Student: The target is a bacterial nucleoside triphosphate pyrophosphatase: MGIILASSSPRRKKILEDLGYNFKCISPNIDESNNDNLESIDYVLRISESKASHVWRGYKDSHVLSGDTIIDFNGEIIGKPSSNNEAFKIIDKLSNKTHSVISGLSLFYDGKAITIFDKTDVTFKKLSKSIIENYIESFDVLDKAGAYNIEDAENILIKHIDGCYNNIVGFPLKKFKMSKIKTILDNL

The starting binder is a nanobody: QVQLVESGGGLVQAGGSLRLSCAASGSIAGATQAGWYRQAPGKQRELVAAIKGGGSTKYADSVKGRFTISRDNAKNTVYLQMNSLKPGDTAVYYCNLKWREGSVRYSYWGQGTQVTVSS

Predicted complex (target, then binder):
């Protein structure tokens, strides 16, 4: 009986490794469409559980951990841009504003799930057109929700972060450390 | 900890009816939601019907008017009455119960029961 991380995220893998857990990784493959028009928190909770349960059905003797991360701006889930022009529009929309990064984390084992989440508020600097264009030219933005990741954006786009940094990375570490999920994994 | 056991599945001709039951090993009175999901081969698991603790219900568009979810808290059982069955309803059907404790969400699943609708 072991731990499976149902994620292809190198950053979630790294965080779980740094916490001292032994596990294997299996990429989940589920439909992440928001066909039910769920609110942001409910969406993240559902997708986190769905990824974990999907992998667990193939490894029923294991404890499967998975997560999901989204950006919420004024109730809208901000996805990945399809082009550099869309990336520009996204970053410009967030300029001088605060958006929320919401990460869920789900543990699925023995036919049951425990799911937690955390919310980190990120405020962008007031950004000129040239700053946005230079950012998009310098970094890969098309595979990232909100057209940024924290490591690339921290000194260029971001004015202020209120909350857990690792939650932005994709793992709600502060909430995890206080959770029943951590207790269960530690007792394996 | 709650265990769920589904029953009532089987082979039925199109136009027929089945009633699925989900027996819980403990009280279901505190559950925030009870529901039925289904998964056909090669497809993702989808919500079929849900009933919240206050009694409100939700149905997938494909089953509205044909399926009815109910719960019996005294028997700790959740039901899905399936009428006017179609070949497209063929799937494994799973019972689900959800609880909330503050901001933490708990979810419990049964092992599933096969429903096969022949034309």
């Amino acid at each position: 009986m072991g731990i499976i991380l149902a994620s292809s995220s190198p950053r979630r893998k790294k965080i779980l490794e740094d916490l001292g857990y032994n596990f294997k990784c299996i990429s989940p493959n589920i439909d992440e469409s928001n066909n039910d028009n769920l609110e942001s928190i409910d969406y993240v909770l559902r997708i986190s559980e769905s990824k974990a349960s999907h992998v667990w059905r193939g490894y029923k003797d294991s404890h499967v951990l998975s997560g999901d991360t989204i950006i919420d701006f004024n109730g809208e889930i901000i996805g990945k841009p399809s082009s550099n022009n869309e990336a520009f529009k996204i970053i410009d929309k967030l300029s001088n504003k605060t958006h929320s990064v919401i990460s869920g984390l789900s543990l699925f084992y023995d036919g049951k799930a425990i799911t937690i989440f955390d919310k980190t508020d990120v405020t962008f600097k007031k950004l000129s057109k040239s700053i946005i264009e230079n950012y998009i030219e310098s970094f890969d933005v098309l595979d990232k929700a909100g057209a940024y990741n924290i490591e690339d954006a921290e000194n260029i786009l971001i004015k202020h972060i209120d909350g857990c940094y690792n939650n932005i990375v994709g793992f709600p570490l502060k909430k995890f450390k206080m959770s029943k999920i951590k207790t269960i994994l530690d007792n394996l | 900890q709650v265990q769920l056991v589904e029953s009532g599945g089987g082979l039925v001709q199109a136009g027929g009816s089945l009633r699925l039951s989900c027996a819980a090993s403990g009280s279901i009175a505190g559950a925030t939601q009870a529901g039925w999901y289904r998964q056909a081969p090669g497809k993702q698991r989808e919500l079929v019907a849900a009933i919240k603790g206050g009694g409100s219900t939700k149905y997938a568009d494909s089953v509205k008017g044909r399926f009815t979810i109910s719960r019996d808290n005294a028997k700790n059982t959740v039901y899905l009455q399936m009428n006017s069955l179609k070949p497209g309803d063929t799937a494994v059907y799973y019972c689900n119960l959800k609880w909330r404790e503050g901001s933490v969400r708990y979810s419990y699943w049964g092992q599933g029961t096969q429903v096969t609708v022949s034309s």

Where do they meet?

Tutor: Numbering sequentially along each chain, with no antibody scheme, the binder's CDR3 runs alongside a target strand. Its Arg105, Ser107 and framework Trp109 form backbone hydrogen bonds with the target's Thr115, Ala113 and Gly111. A neighbouring target helix presents Leu45 and Glu49. All structures and outcomes here are computed predictions, untested by experiment.

Student: Each mutant is compared with the best design so far, the reference. Binder Ser107 hydrogen-bonds to target Glu49 as well as Ala113. Would S107G be expected to raise or lower binding?

Tutor: Lower it sharply, most likely. The mutant has no reliable predicted pose. Glycine lacks the hydroxyl that reaches Glu49 and makes the backbone more flexible, which may loosen the strand pairing.

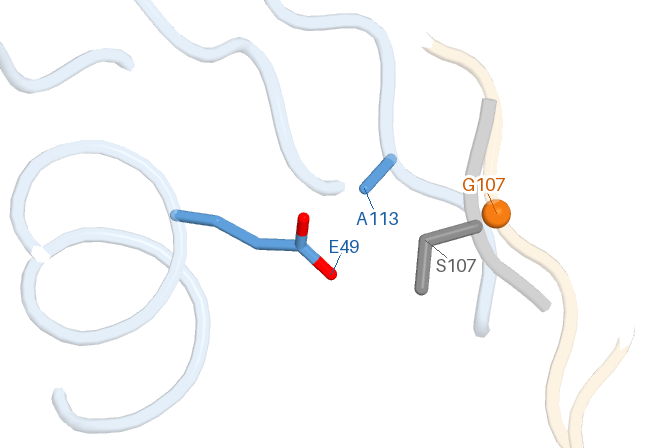
S107G near target Glu49 and Ala113, with the old side chain gray, the new one orange and target residues blue. Dashes in these pictures mark polar contacts in a single prediction; the description keeps to bonds found in a majority of the models.

Student: Binder Tyr106 rests against target Ile114. Is the Y106D mutant predicted to be a stronger or weaker binder than the reference?

Tutor: Much weaker, by prediction, with no dependable placement on the target. A short, charged aspartate is probably a poor substitute for an aromatic ring covering a hydrophobic side chain.

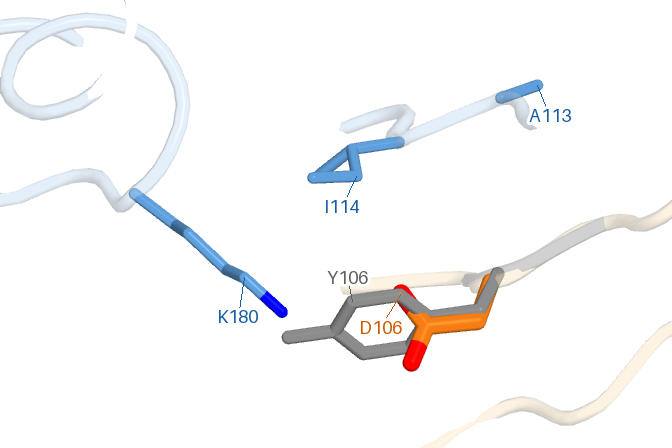
Y106D with target Ala113, Ile114 and Lys180.

Student: Tell me whether S107A+Y108W affects predicted binding. The serine bonds to Glu49 and Ala113, while binder Tyr108 lies against target Lys112.

Tutor: It seems to: predicted binding weakens greatly, and the pose becomes uncertain. Alanine has no hydroxyl and tryptophan adds bulk, but their effects can't be separated here.

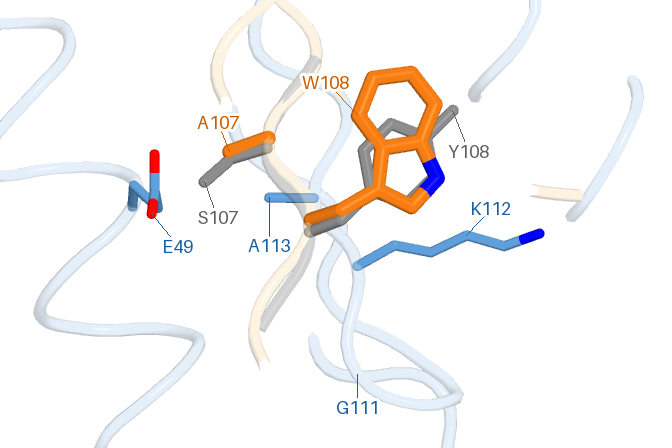
S107A+Y108W with target Glu49, Gly111, Lys112 and Ala113.

Student: S107K puts a positive charge where the serine meets Glu49. Is that predicted to raise or lower binding?

Tutor: Lower it a great deal, most likely. No trustworthy pose emerges, so there is no salt bridge to point to. Lysine may be too long for a spot that a small hydroxyl already spans.

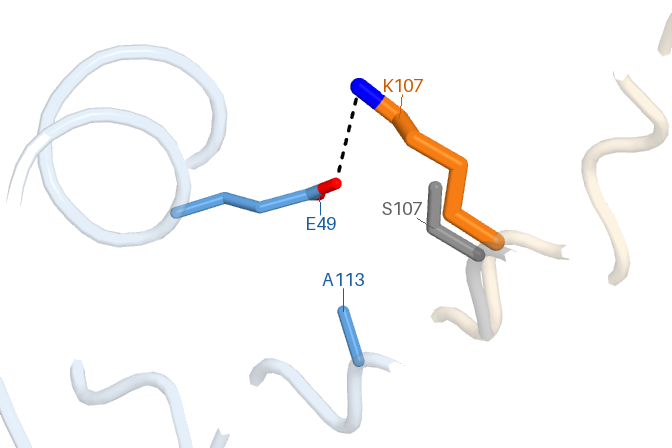
S107K with target Glu49 and Ala113.

Student: And S107R, replacing that same partner of Glu49: is it expected to be stronger or weaker?

Tutor: Far weaker in the prediction, again without a settled pose. Opposite charge alone doesn't seem to be enough, perhaps because size and hydrogen-bond geometry matter more here.

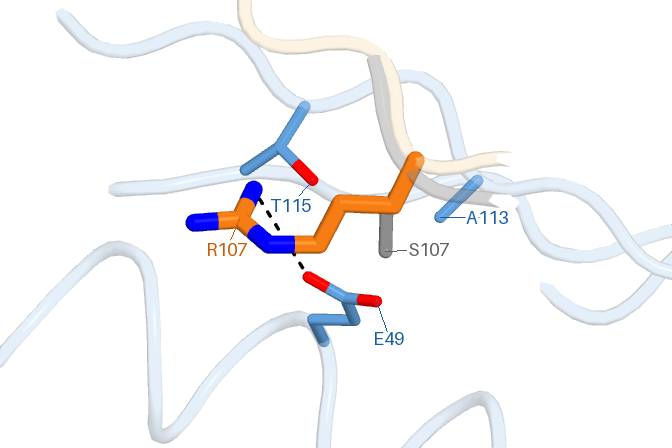
S107R with target Glu49, Ala113 and Thr115.

Student: Y106K+Y108W replaces the tyrosines lying on target Ile114 and Lys112. Does it affect modelled binding?

Tutor: It seems to: predicted binding drops steeply, and the binder can't be placed with confidence. Losing the ring over Ile114 is a plausible cause, though tryptophan could contribute too.

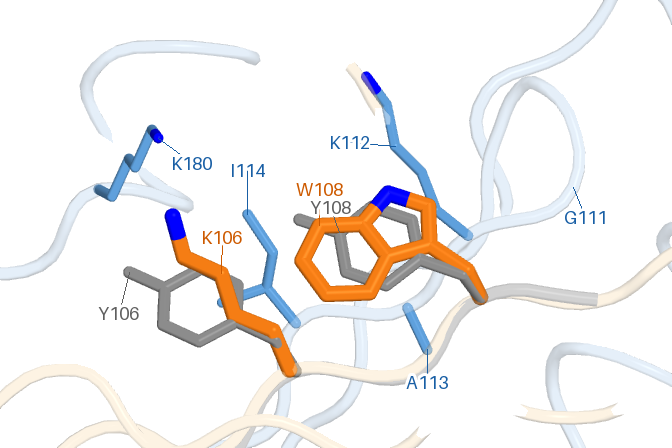
Y106K+Y108W laid onto the reference's pose, with target Gly111, Lys112, Ala113, Ile114 and Lys180.

Student: Binder Arg105 touches target Leu45 and pairs with the Thr115 backbone. Would R105Q be expected to raise or lower binding?

Tutor: Raise it substantially, most likely, so this mutant becomes the reference. Gln105 keeps both contacts, and the gains appear elsewhere. Binder Lys98 forms a salt bridge with target Glu49, while binder Arg100 forms one with Asp42 and leans on Leu45. Removing a long, positive side chain may let those other positive residues settle against the helix.

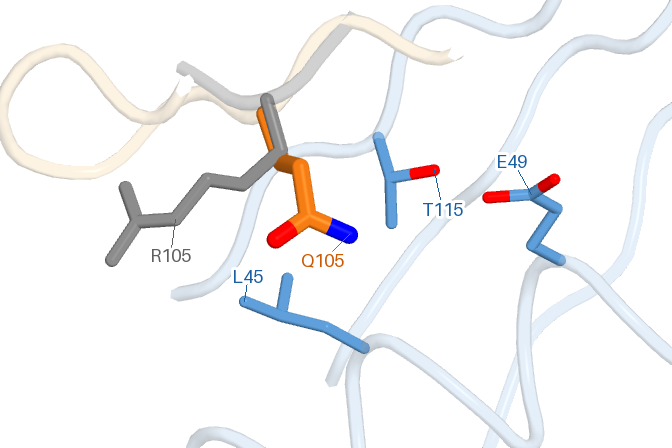
R105Q with target Leu45, Glu49 and Thr115.

Student: R100N+Q105Y changes that arginine on Asp42 and Leu45, and the glutamine on Leu45 and Thr115. Is it modelled as stronger or weaker than the new reference?

Tutor: Predicted to be much weaker. Asn100 makes no lasting contact. Tyr105 keeps the glutamine's contacts and adds target Phe117, but binder Ser103 loses its backbone bond and packing with Phe117, and its hydrogen bond to target Lys175. The missing salt bridge, crowding by the ring, or both could be responsible.

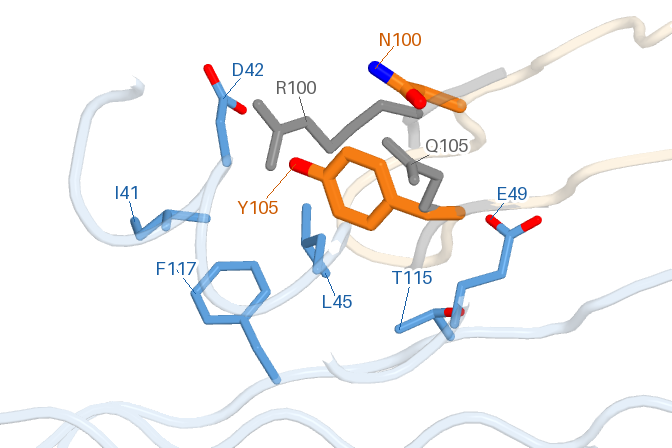
R100N+Q105Y with target Ile41, Asp42, Leu45, Glu49, Thr115 and Phe117.

Student: Binder Gly102 only grazes target Phe117, and Tyr108 lies on Lys112. Tell me whether G102Q+Y108R affects predicted binding.

Tutor: It seems to: modelled binding weakens. Gln102 still just brushes Phe117 and Arg108 still contacts Lys112, but binder Gln1 loses its hydrogen bond to that lysine. A positive arginine beside a lysine may be unfavorable, although neither substitution is isolated.

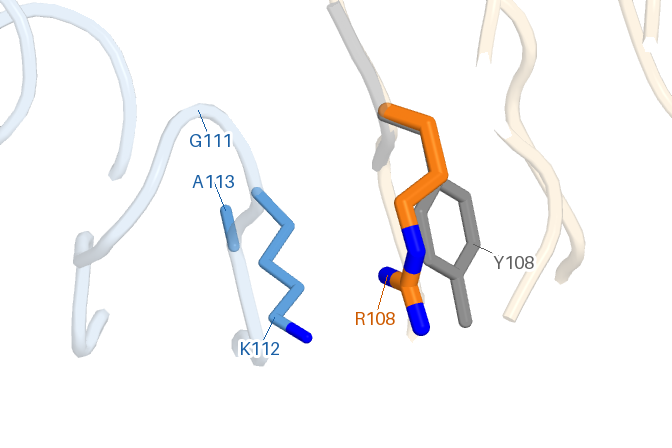
Y108R with target Gly111, Lys112 and Ala113.

Student: Would G102V, at that glycine skimming Phe117, be expected to raise or lower binding?

Tutor: Neither; it would likely leave predicted binding about unchanged. Valine hardly reaches Phe117 either, so its extra hydrophobic surface probably finds little to cover. The reference keeps glycine.

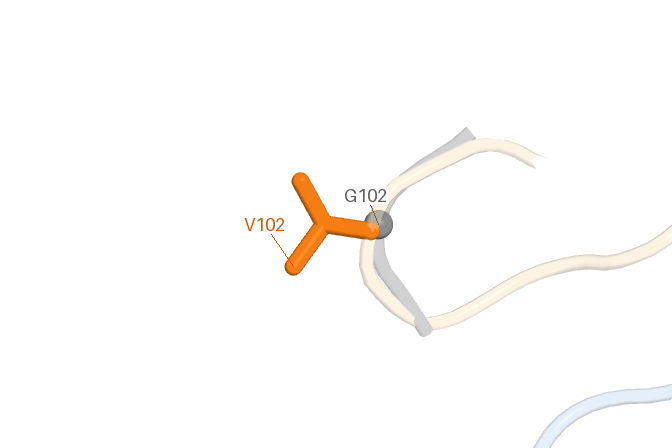
G102V, with no target residue close enough to be drawn.

Student: Ser107 still bonds to Glu49 and Ala113 in this reference. Is S107D expected to be stronger or weaker?

Tutor: Weaker, by prediction. The backbone bond to Ala113 survives, but Asp107 puts a negative charge beside Glu49, and they probably repel. The Lys98 salt bridge to Glu49 also disappears, as does the packing of binder Arg45 against target Arg57.

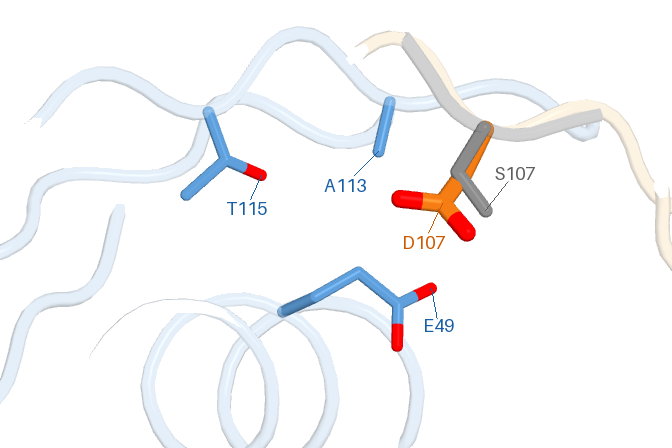
S107D with target Glu49, Ala113 and Thr115.

Student: Does S107G affect computed binding when that serine, with its two bonds, is replaced in the reference carrying Gln105?

Tutor: It seems to: predicted binding weakens, though less drastically than in the starting design. This time the pose holds and the Ala113 backbone bond remains, while the side-chain bond to Glu49 is gone. That suggests the hydroxyl itself contributes.

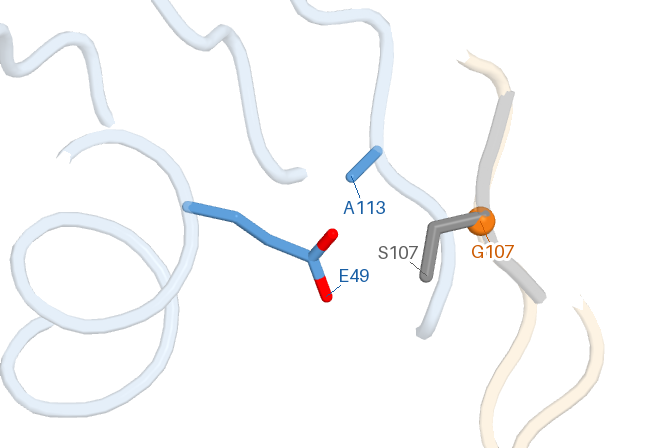
S107G with target Glu49 and Ala113.

Student: Binder Trp99, in CDR3, has no persistent contact with the target. Would W99F be expected to raise or lower binding?

Tutor: Neither; predicted binding stays about the same. Phenylalanine makes no steady contact either, so the interface presumably has little stake in which ring sits there. The reference stays as it is.

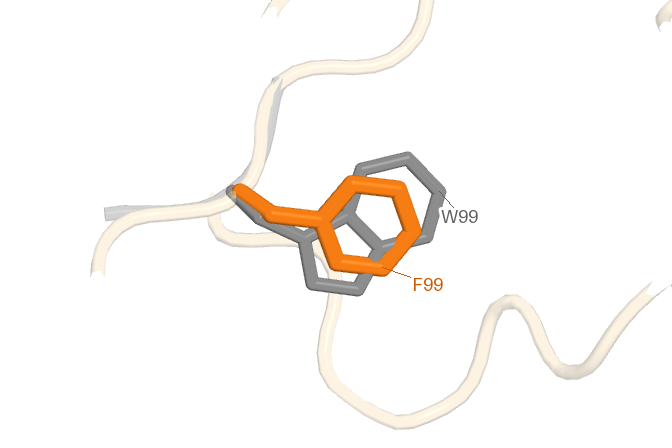
W99F, with no target residue close enough to be drawn.

Student: K98L+W99F combines that swap with replacing the lysine that bridges to Glu49. Is it predicted to be stronger or weaker?

Tutor: Stronger in the prediction, and it becomes the reference, with both substitutions. Phe99 remains out of contact, and Leu98 makes only a glancing contact with Glu49. Since W99F alone changes little, K98L probably drives the gain. The contacts don't explain why, as a salt bridge is lost. Perhaps stripping water from the lysine costs more than the bridge returns.

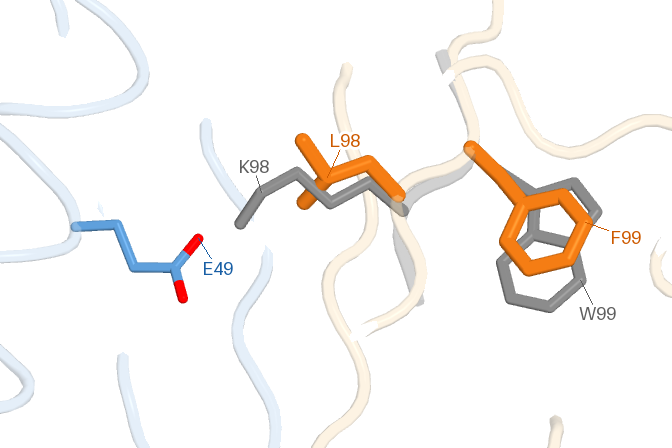
K98L+W99F with target Glu49.

Student: Gln105 meets Leu45 and Thr115, and Tyr106 now hydrogen-bonds to target Lys180 besides covering Ile114. Tell me whether Q105M+Y106D affects modelled binding.

Tutor: It seems to: predicted binding weakens. Met105 keeps the backbone bond and packs against target Leu45, Arg46 and Thr115. The binder's Tyr37 and Leu98 also gain contacts with Arg46, and its Gln39 with Arg57. Asp106, however, scarcely reaches Ala113 and Ile114, and the Lys180 bond is lost. Given the earlier Y106D result, the missing tyrosine may outweigh those additions, but methionine's own effect is unknown.

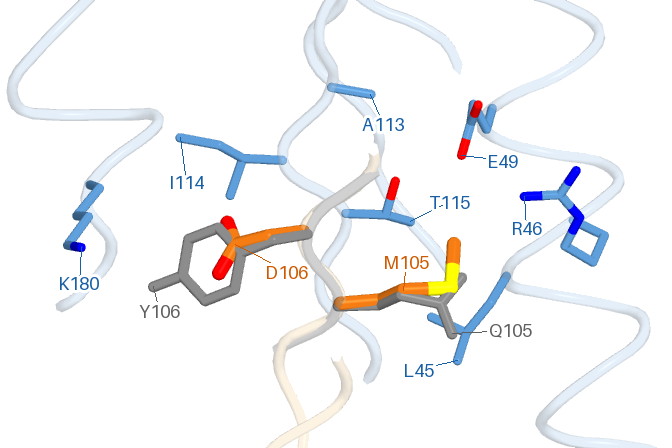
Q105M+Y106D with target Leu45, Arg46, Glu49, Ala113, Ile114, Thr115 and Lys180.

Student: Which design comes out best overall?

Tutor: The one carrying K98L+W99F+R105Q, predicted to bind far better than the start, with a confidently modelled interface: QVQLVESGGGLVQAGGSLRLSCAASGSIAGATQAGWYRQAPGKQRELVAAIKGGGSTKYADSVKGRFTISRDNAKNTVYLQMNSLKPGDTAVYYCNLLFREGSVQYSYWGQGTQVTVSS

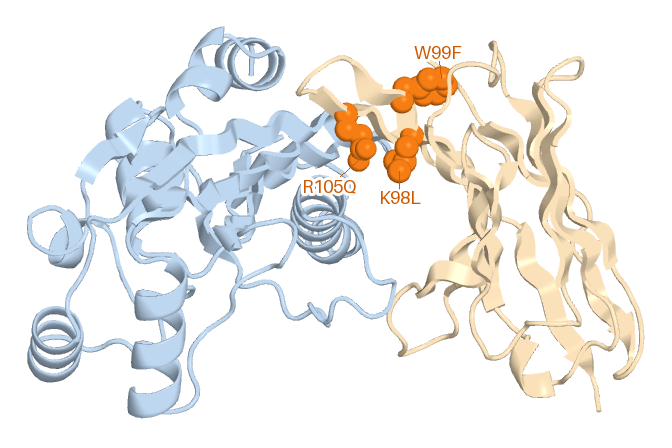
The final complex, with the target pale blue, the binder pale orange and the side chains that differ from the start as orange spheres.

Student: So what does this target want from a binder?

Tutor: The predictions favor an extended CDR3 paired along the target's strand, with backbone bonds from binder Ser103, Gln105, Ser107 and Trp109 to Phe117, Thr115, Ala113 and Gly111. They favor a small hydroxyl at 107 facing Glu49, tyrosine at 106 over Ile114 and reaching Lys180, and neutral glutamine over arginine at 105 beside Leu45. Leucine appears preferable to lysine at 98.

Arg100 against Asp42 and Tyr108 against Lys112 look worth keeping, though both are changed only in pairs. Positions 99 and 102 tolerate phenylalanine and valine without predicted gain. The predictions argue against glycine or charged residues at 107 and against trading the ring at 106 for a charge, even where an opposite charge lies nearby on the target.